The starting design was a 91-residue helical minibinder that lay against a putative phage tail assembly chaperone from Alteromonadales, mainly along its own third helix.

Target sequence: MKKQLTLTVQDTDYTFLVTTAAYNRLVNASPNNPSGAVIQFLESTVIADHKAALQTLMDEQPAAPQSMGEVLVKHFAPRVEVTLKK

Starting design: SFEEQLKELQEKHAELIEKVKEANPKTSRRMARFVRRQGKLLDRIAKSKESLAKRYQMLSQALFVFYLTQRRFDSLLIEDIAEEAAEEKNN

The two are predicted to dock like this:
């Protein structure tokens, strides 16, 4: 599964190619290293043309990584609640 | 308020623990680290002496980790249902 998603932050567009593999890495790493996992998720999925701008944004806006990660996750894998039957 | 939001997340975490205990043993074991680490994040927030702004930042982070943890559990339950269906067909 692969999805191209574009976020606009402060009038600048950042495009990401989100894959199931990248999403699973984020999920698995997040309990032990929440902030690092999100930063790696964004850096590993952003298109090359936007990577330098993304790194500058994250250096200047400490809240941006988590905000961007939340939006990408909600669009890539919207939650489907699953319950067990008796 | 911060206290109300923290209490709500603590209650949701406790509810998730109960659901994980009711899952099959394989799924419960695979969720153990996720549940334990979430509990440690919540304990750290509850005991924090940082500024209110910093504690809200910590809580926001814990909410996101919890969201991802719920997604992990949902995925494992889907695997369980698929495995059960395959076993019934082969029986």
């Amino acid at each position: 599964m692969k999805k191209q998603l574009t976020l606009t932050v402060q009038d600048t567009d950042y495009t990401f190619l989100v894959t199931t593999a990248a999403y699973n890495r984020l999920v698995n790493a997040s309990p032990n290293n929440p902030s690092g996992a999100v930063i790696q998720f964004l850096e590993s999925t952003v298109i090359a043309d936007h990577k330098a701008a993304l790194q500058t944004l994250m250096d200047e806006q400490p809240a941006a990584p988590q905000s961007m990660g939340e939006v990408l996750v909600k669009h890539f894998a919207p939650r489907v609640e699953v319950t067990l039957k008796k | 308020s911060f206290e109300e939001q923290l209490k709500e997340l603590q209650e949701k975490h406790a509810e998730l623990i109960e659901k994980v205990k009711e899952a099959n043993p394989k799924t419960s074991r695979r969720m153990a680290r996720f549940v334990r680490r979430q509990g440690k994040l919540l304990d750290r927030i509850a005991k924090s002496k940082e500024s209110l702004a910093k504690r809200y930042q910590m809580l926001s982070q814990a909410l996101f980790v919890f969201y991802l943890t719920q997604r992990r559990f949902d995925s494992l339950l889907i695997e369980d249902i698929a495995e059960e269906a395959a076993e019934e067909k082969n029986n």

On that helix, Phe64 and Leu68 rested against the target's helices, while Asp74, Leu77 and Ile78 followed a target loop from Arg79 to Leu84. The binder's second helix met the target between Val27 and Asn32. All structures and effects here come from comparing computational predictions, and none was measured.

The first design carried R37V+Q70E. Binder Arg37 had rested on target Pro31 and Asn32, and Gln70 on target Arg79. The pair was predicted to destabilize the complex, so the start remained the current lead. Val37 kept both neighbours, but Glu70 made no lasting contact, and binder Asp74 lost its salt bridge to target Arg79. Disruption along this loop may explain the loss, though neither mutation was tested alone.

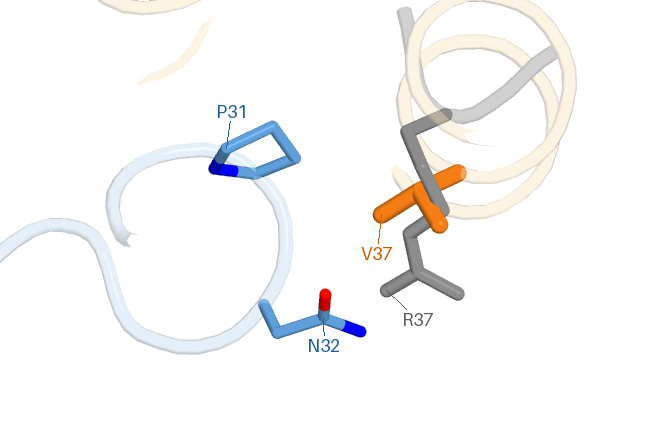
R37V beside target Pro31 and Asn32, with the old side chain gray, the new one orange and target residues blue. Throughout, dashed lines are the polar contacts of just the one model drawn; the description keeps to bonds found in a majority of the models.

R71L replaced a third-helix arginine that lay against target Arg79 and hydrogen-bonded to the backbone of target Ala77. This design was predicted to bind more tightly and became the current lead. Leu71 nestled against target Tyr23 and Arg79, and binder Tyr67 gained a hydrogen bond to the latter's backbone. Removing a positive charge from beside a target arginine probably helped.

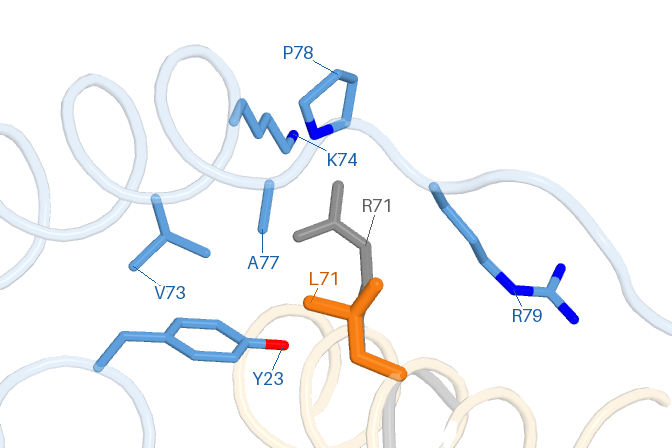
R71L among target Tyr23, Val73, Lys74, Ala77, Pro78 and Arg79.

S28Q+R72K changed binder Ser28, which had no stable partner on the target, and Arg72, which leaned on target Val27. Together they were predicted to stabilize the complex, and both were kept. Gln28 stayed out of the interface, while Lys72 retained the valine contact and added a hydrogen bond to target Asn28. That makes the lysine the likelier contributor, although it was not isolated.

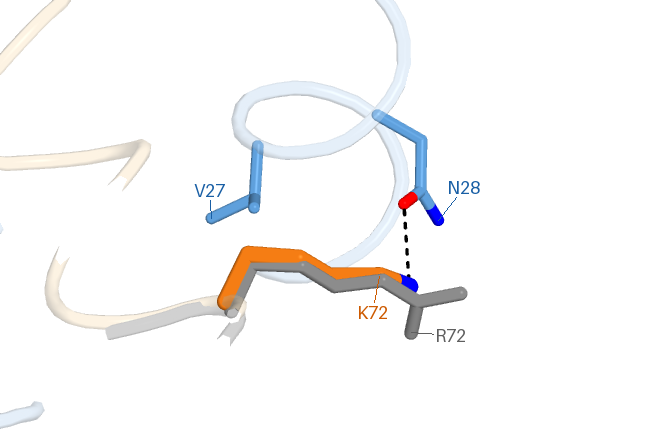
R72K with target Val27 and Asn28.

In L41R+D80Q, neither original residue, Leu41 on the second helix or Asp80 on the third, had steadily touched the target. Tighter binding was predicted, making this the current lead. Arg41 hydrogen-bonded to the backbone of target Pro31, Gln80 grazed target Leu84, and binder Ile81 settled against that leucine too. Arginine's long reach to a backbone carbonyl offered a plausible reason, but either mutation could have contributed.

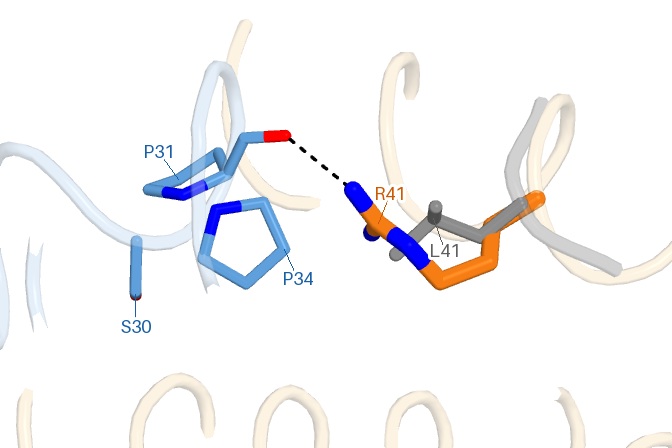
L41R near target Ser30, Pro31 and Pro34.

F64V+Q80L altered binder Phe64, whose ring spanned target Val38, Gln66, Gly69 and Glu70, and Gln80, at the edge of target Leu84. The design was predicted to bind more weakly and was set aside. Leu80 made fuller contact with the target leucine, but Val64 reached only Glu70. Losing the ring's broad coverage probably outweighed any gain at the periphery.

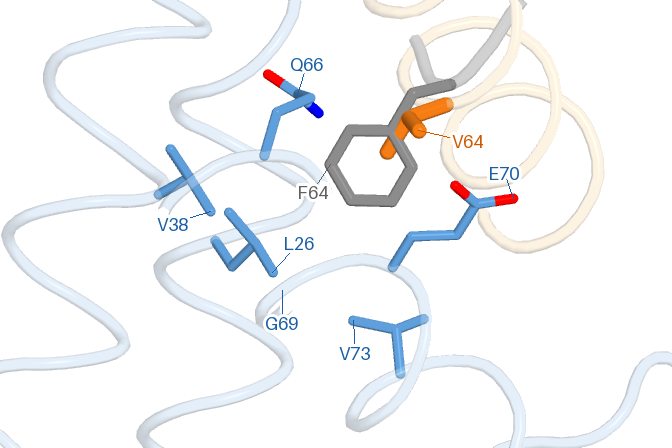
F64V facing target Leu26, Val38, Gln66, Gly69, Glu70 and Val73.

Next came L68A+Q70H. Binder Leu68 had sat against target Leu26 and Val73, and Gln70 against target Arg79. These mutations were predicted to destabilize the complex greatly. His70 hydrogen-bonded to the arginine, but Ala68 only skimmed target Val27 and Ser30. The likely cost was a hydrophobic space that a methyl group could not fill.

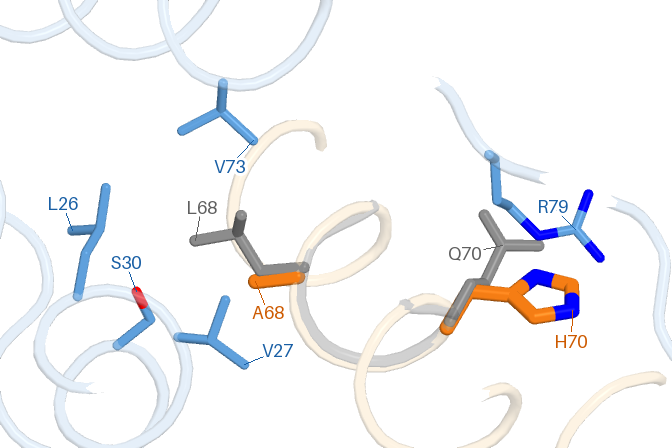
L68A+Q70H with target Leu26, Val27, Ser30, Val73 and Arg79.

A23L+L71F enlarged binder Ala23, a loop residue just brushing target Leu84, and Leu71, which touched target Tyr23 and Arg79. The prediction was for weaker binding than the current lead's. Binder Leu23 had no lasting contact, and Phe71 kept the tyrosine but traded the arginine for target Val27. The ring may have fitted less well beside the target loop, though its effect could not be separated from that of A23L.

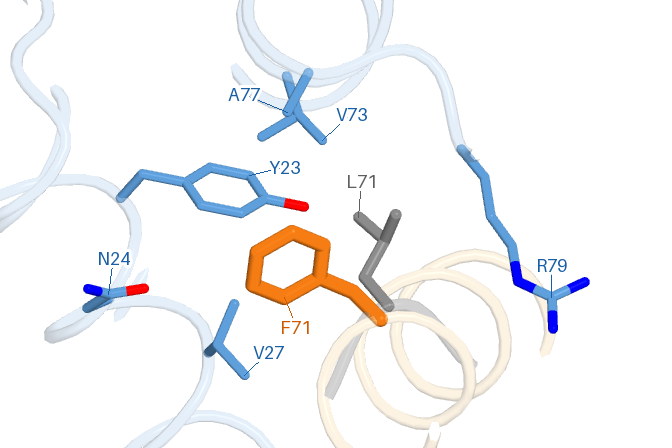
L71F among target Tyr23, Asn24, Val27, Val73, Ala77 and Arg79.

F34D+K72Q replaced second-helix Phe34, which covered target Val27 and Pro31, and Lys72, which touched target Val27 and bonded to Asn28. This design was predicted to bind far more weakly. Asp34 kept only the proline and Gln72 only the valine, while binder Arg33 lost its hydrogen bonds to target Asn28 and Asn32. A carboxylate on a nonpolar patch and the missing bonds could both have been costly.

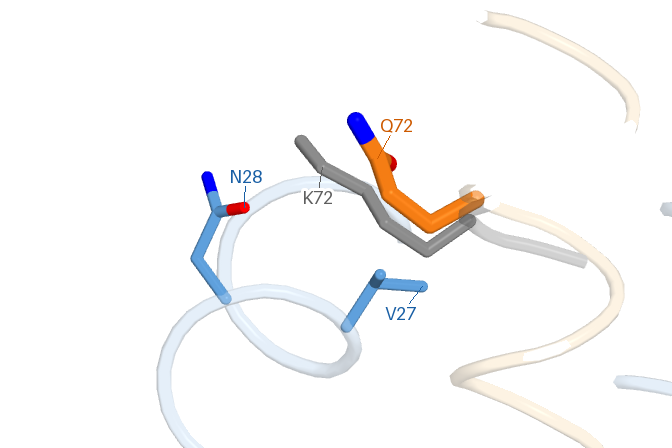
K72Q beside target Val27 and Asn28.

K72W changed only that lysine, the partner of target Val27 and Asn28. A large destabilization of the complex was predicted. Trp72 lay on target Val27 and Pro31 without the hydrogen bond, and binder Arg33, Phe34 and Arg37 each lost a contact. The bulky indole apparently crowded a patch that the second helix already occupied.

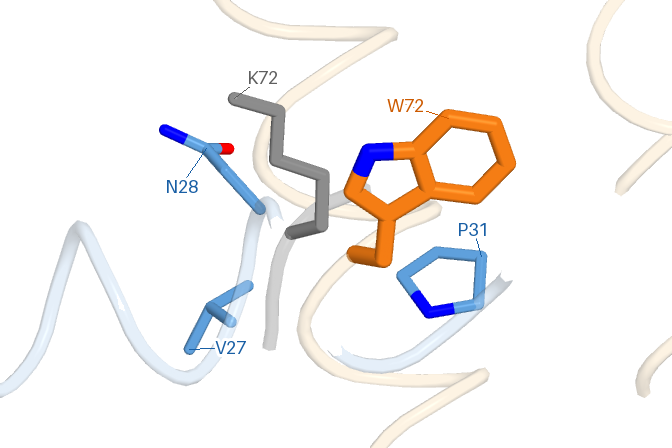
K72W with target Val27, Asn28 and Pro31.

Q80Y put a tyrosine where binder Gln80 had lightly touched target Leu84. Predicted binding was about the same, and the current lead was retained. Tyr80 rested more fully on the leucine, suggesting that extra contact at this edge was worth little.

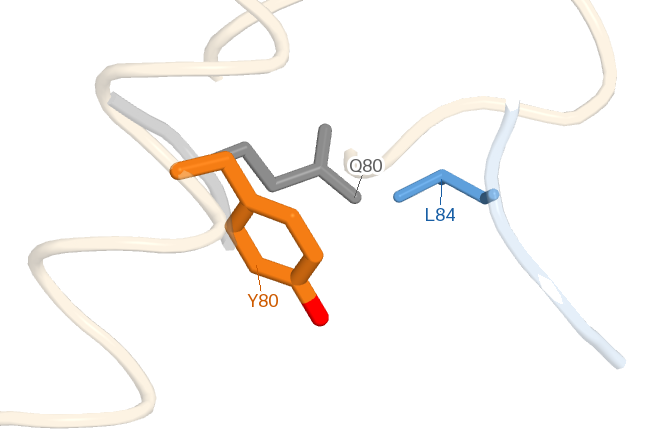
Q80Y next to target Leu84.

R37E+L71N exchanged binder Arg37, on target Pro31, and Leu71, against target Tyr23 and Arg79. The complex was predicted to be about as stable as before. Glu37 touched target Pro31 and Asn32, while Asn71 hydrogen-bonded to target Tyr23 and the Ala77 backbone. These bonds may have compensated for the leucine's packing without bringing back a positive charge.

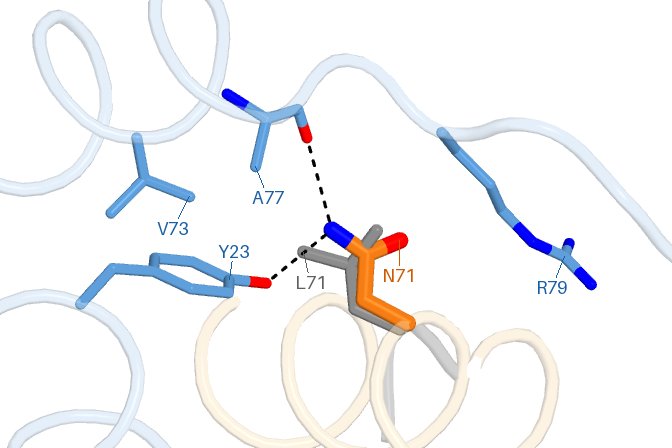
L71N with target Tyr23, Val73, Ala77 and Arg79.

F64R+K72T replaced the binder ring lying across target Val38, Gln66, Gly69 and Glu70, along with the lysine bonded to target Asn28. Much weaker binding was predicted. Arg64 touched only target Gln66 and Glu70, Thr72 scarcely reached target Val27, and binder Ser60 lost its hydrogen bonds to Gln66. Arginine seemed a poor substitute for the ring even with a glutamate nearby, and threonine was probably too short.

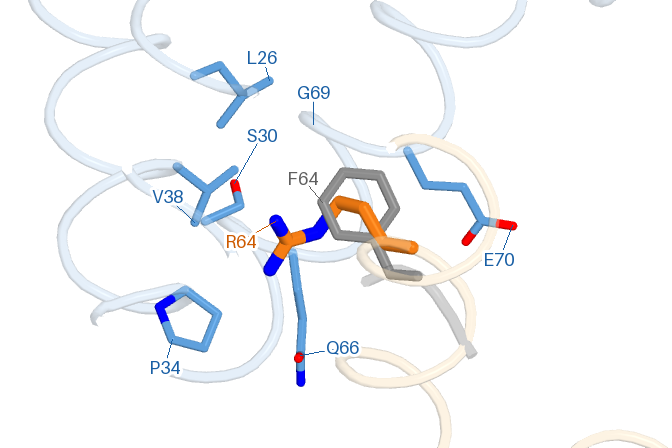
F64R facing target Leu26, Ser30, Pro34, Val38, Gln66, Gly69 and Glu70.

F64R+L68W combined the same ring replacement with a change at binder Leu68, the neighbour of target Leu26 and Val73. The combination was predicted to destabilize the complex severely. Arg64 retained only target Gln66, and Trp68 met target Ser30, Val38 and Val73 but not Leu26. An aromatic one turn away evidently did not make up for Phe64, although the tryptophan's own effect remained unknown.

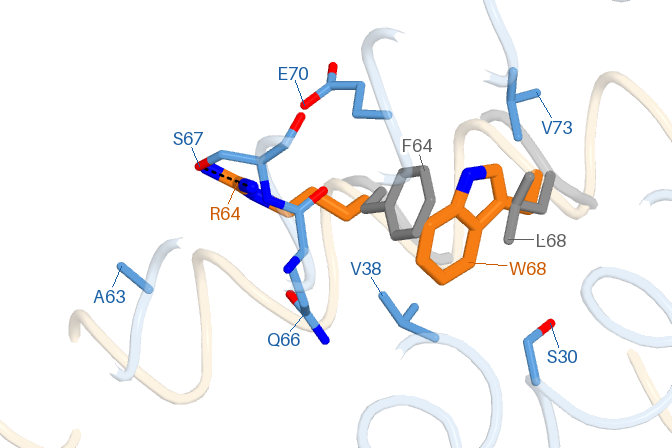
F64R+L68W among target Ser30, Val38, Ala63, Gln66, Ser67, Glu70 and Val73.

V65L+Q70W enlarged binder Val65, which touched target Pro34, and Gln70, beside target Arg79. This design was predicted to bind more weakly. Both positions kept their partners and Leu65 added target Ser30, but binder Phe64 lost target Val38, and the salt bridge from binder Lys19 to target Glu81 disappeared. The added bulk may have shifted how the binder sat.

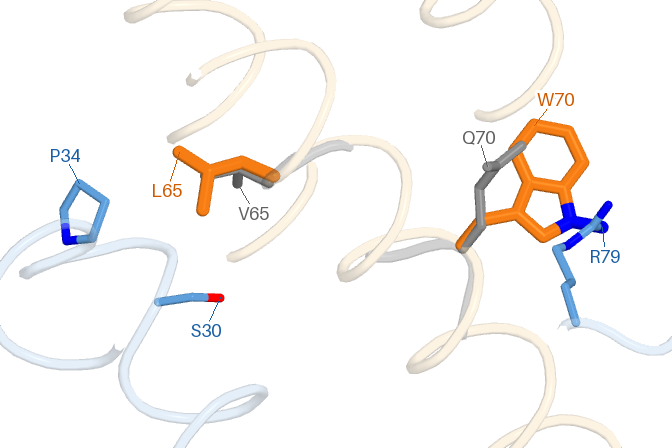
V65L+Q70W with target Ser30, Pro34 and Arg79.

E22Q neutralized a first-helix glutamate that formed a salt bridge with target Lys86. It left predicted binding essentially unchanged. Gln22 lost the bridge and only brushed target Leu84, so this outlying charge pair probably contributed little.

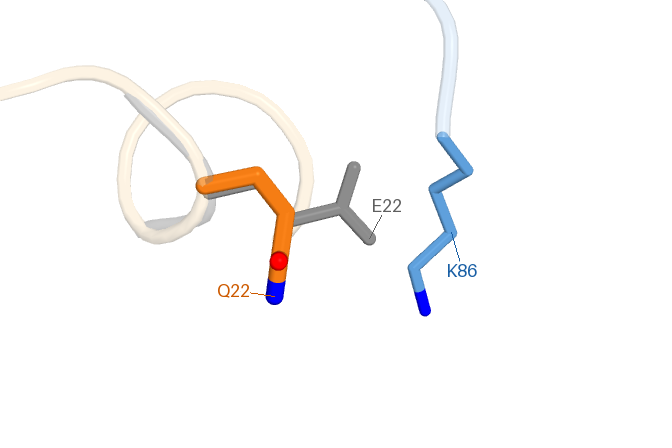
E22Q near target Lys86.

R37Y+Q70E changed binder Arg37, against target Pro31, and Gln70, against target Arg79. The pair was predicted neither to stabilize nor to destabilize the complex appreciably. Tyr37 kept the proline contact and hydrogen-bonded to target Asn32, and Glu70 formed a salt bridge with the target arginine. The new polar interactions may have only repaid the cost of shedding water.

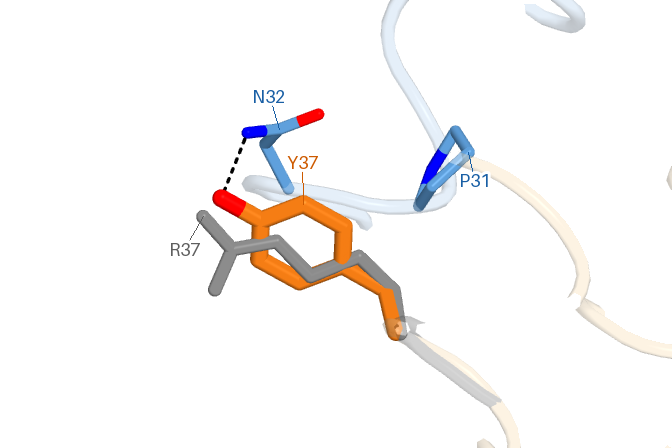
R37Y beside target Pro31 and Asn32.

Q70E+I78L paired the same mutation beside target Arg79 with one at binder Ile78, which rested on target Val82. Predicted binding stayed level with the current lead's. Leu78 preserved the valine contact, as might be expected of a similar hydrophobic residue, and Glu70 again formed its salt bridge without evident benefit.

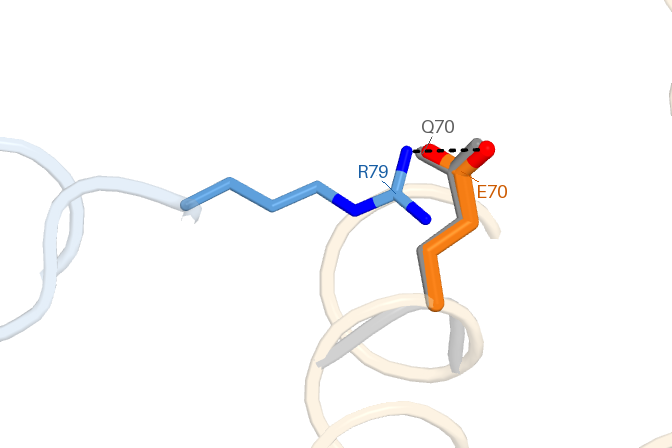
Q70E with target Arg79.

The best design overall carried S28Q+L41R+R71L+R72K+D80Q. It was predicted to bind far more tightly than the start, and its interface was modelled with confidence.

Final design: SFEEQLKELQEKHAELIEKVKEANPKTQRRMARFVRRQGKRLDRIAKSKESLAKRYQMLSQALFVFYLTQLKFDSLLIEQIAEEAAEEKNN

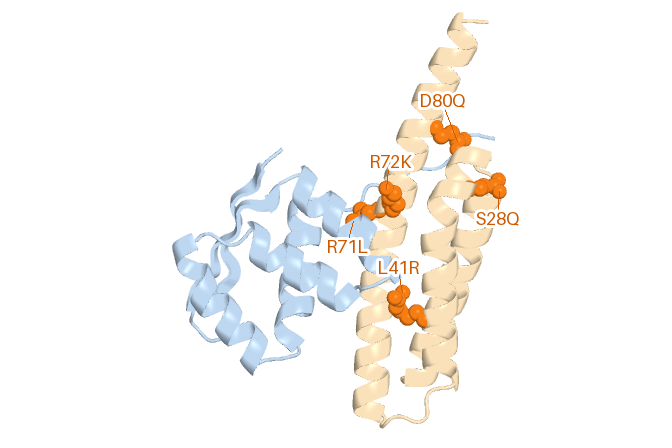
The final complex, with the target pale blue, the binder pale orange and the side chains that differ from the start shown as orange spheres.

The predictions favored a hydrophobic centre on the binder: an aromatic ring at position 64 over target Val38 and Gly69, leucine at 68 against target Leu26 and Val73, and phenylalanine at 34 over target Val27 and Pro31. The evidence for each came from paired mutations. Binder position 71 suited a modest, uncharged side chain, with leucine preferred to arginine and asparagine apparently tolerated. Around the centre, the favored design used slender hydrogen-bond donors, Lys72 toward target Asn28 and Arg41 toward the backbone of target Pro31, while binder Asp74 paired with target Arg79 and aliphatic residues lined target Val82 and Leu84.

Binder positions 22, 37, 70, 78 and 80 accepted some substitutions, but extra contacts there brought no clear predicted gain. The changes to avoid were those found in designs predicted to bind more weakly: small or charged residues in the hydrophobic centre, a positive charge at 71, a bulky ring at 72 and, less certainly, added bulk at 65, 70 or 71.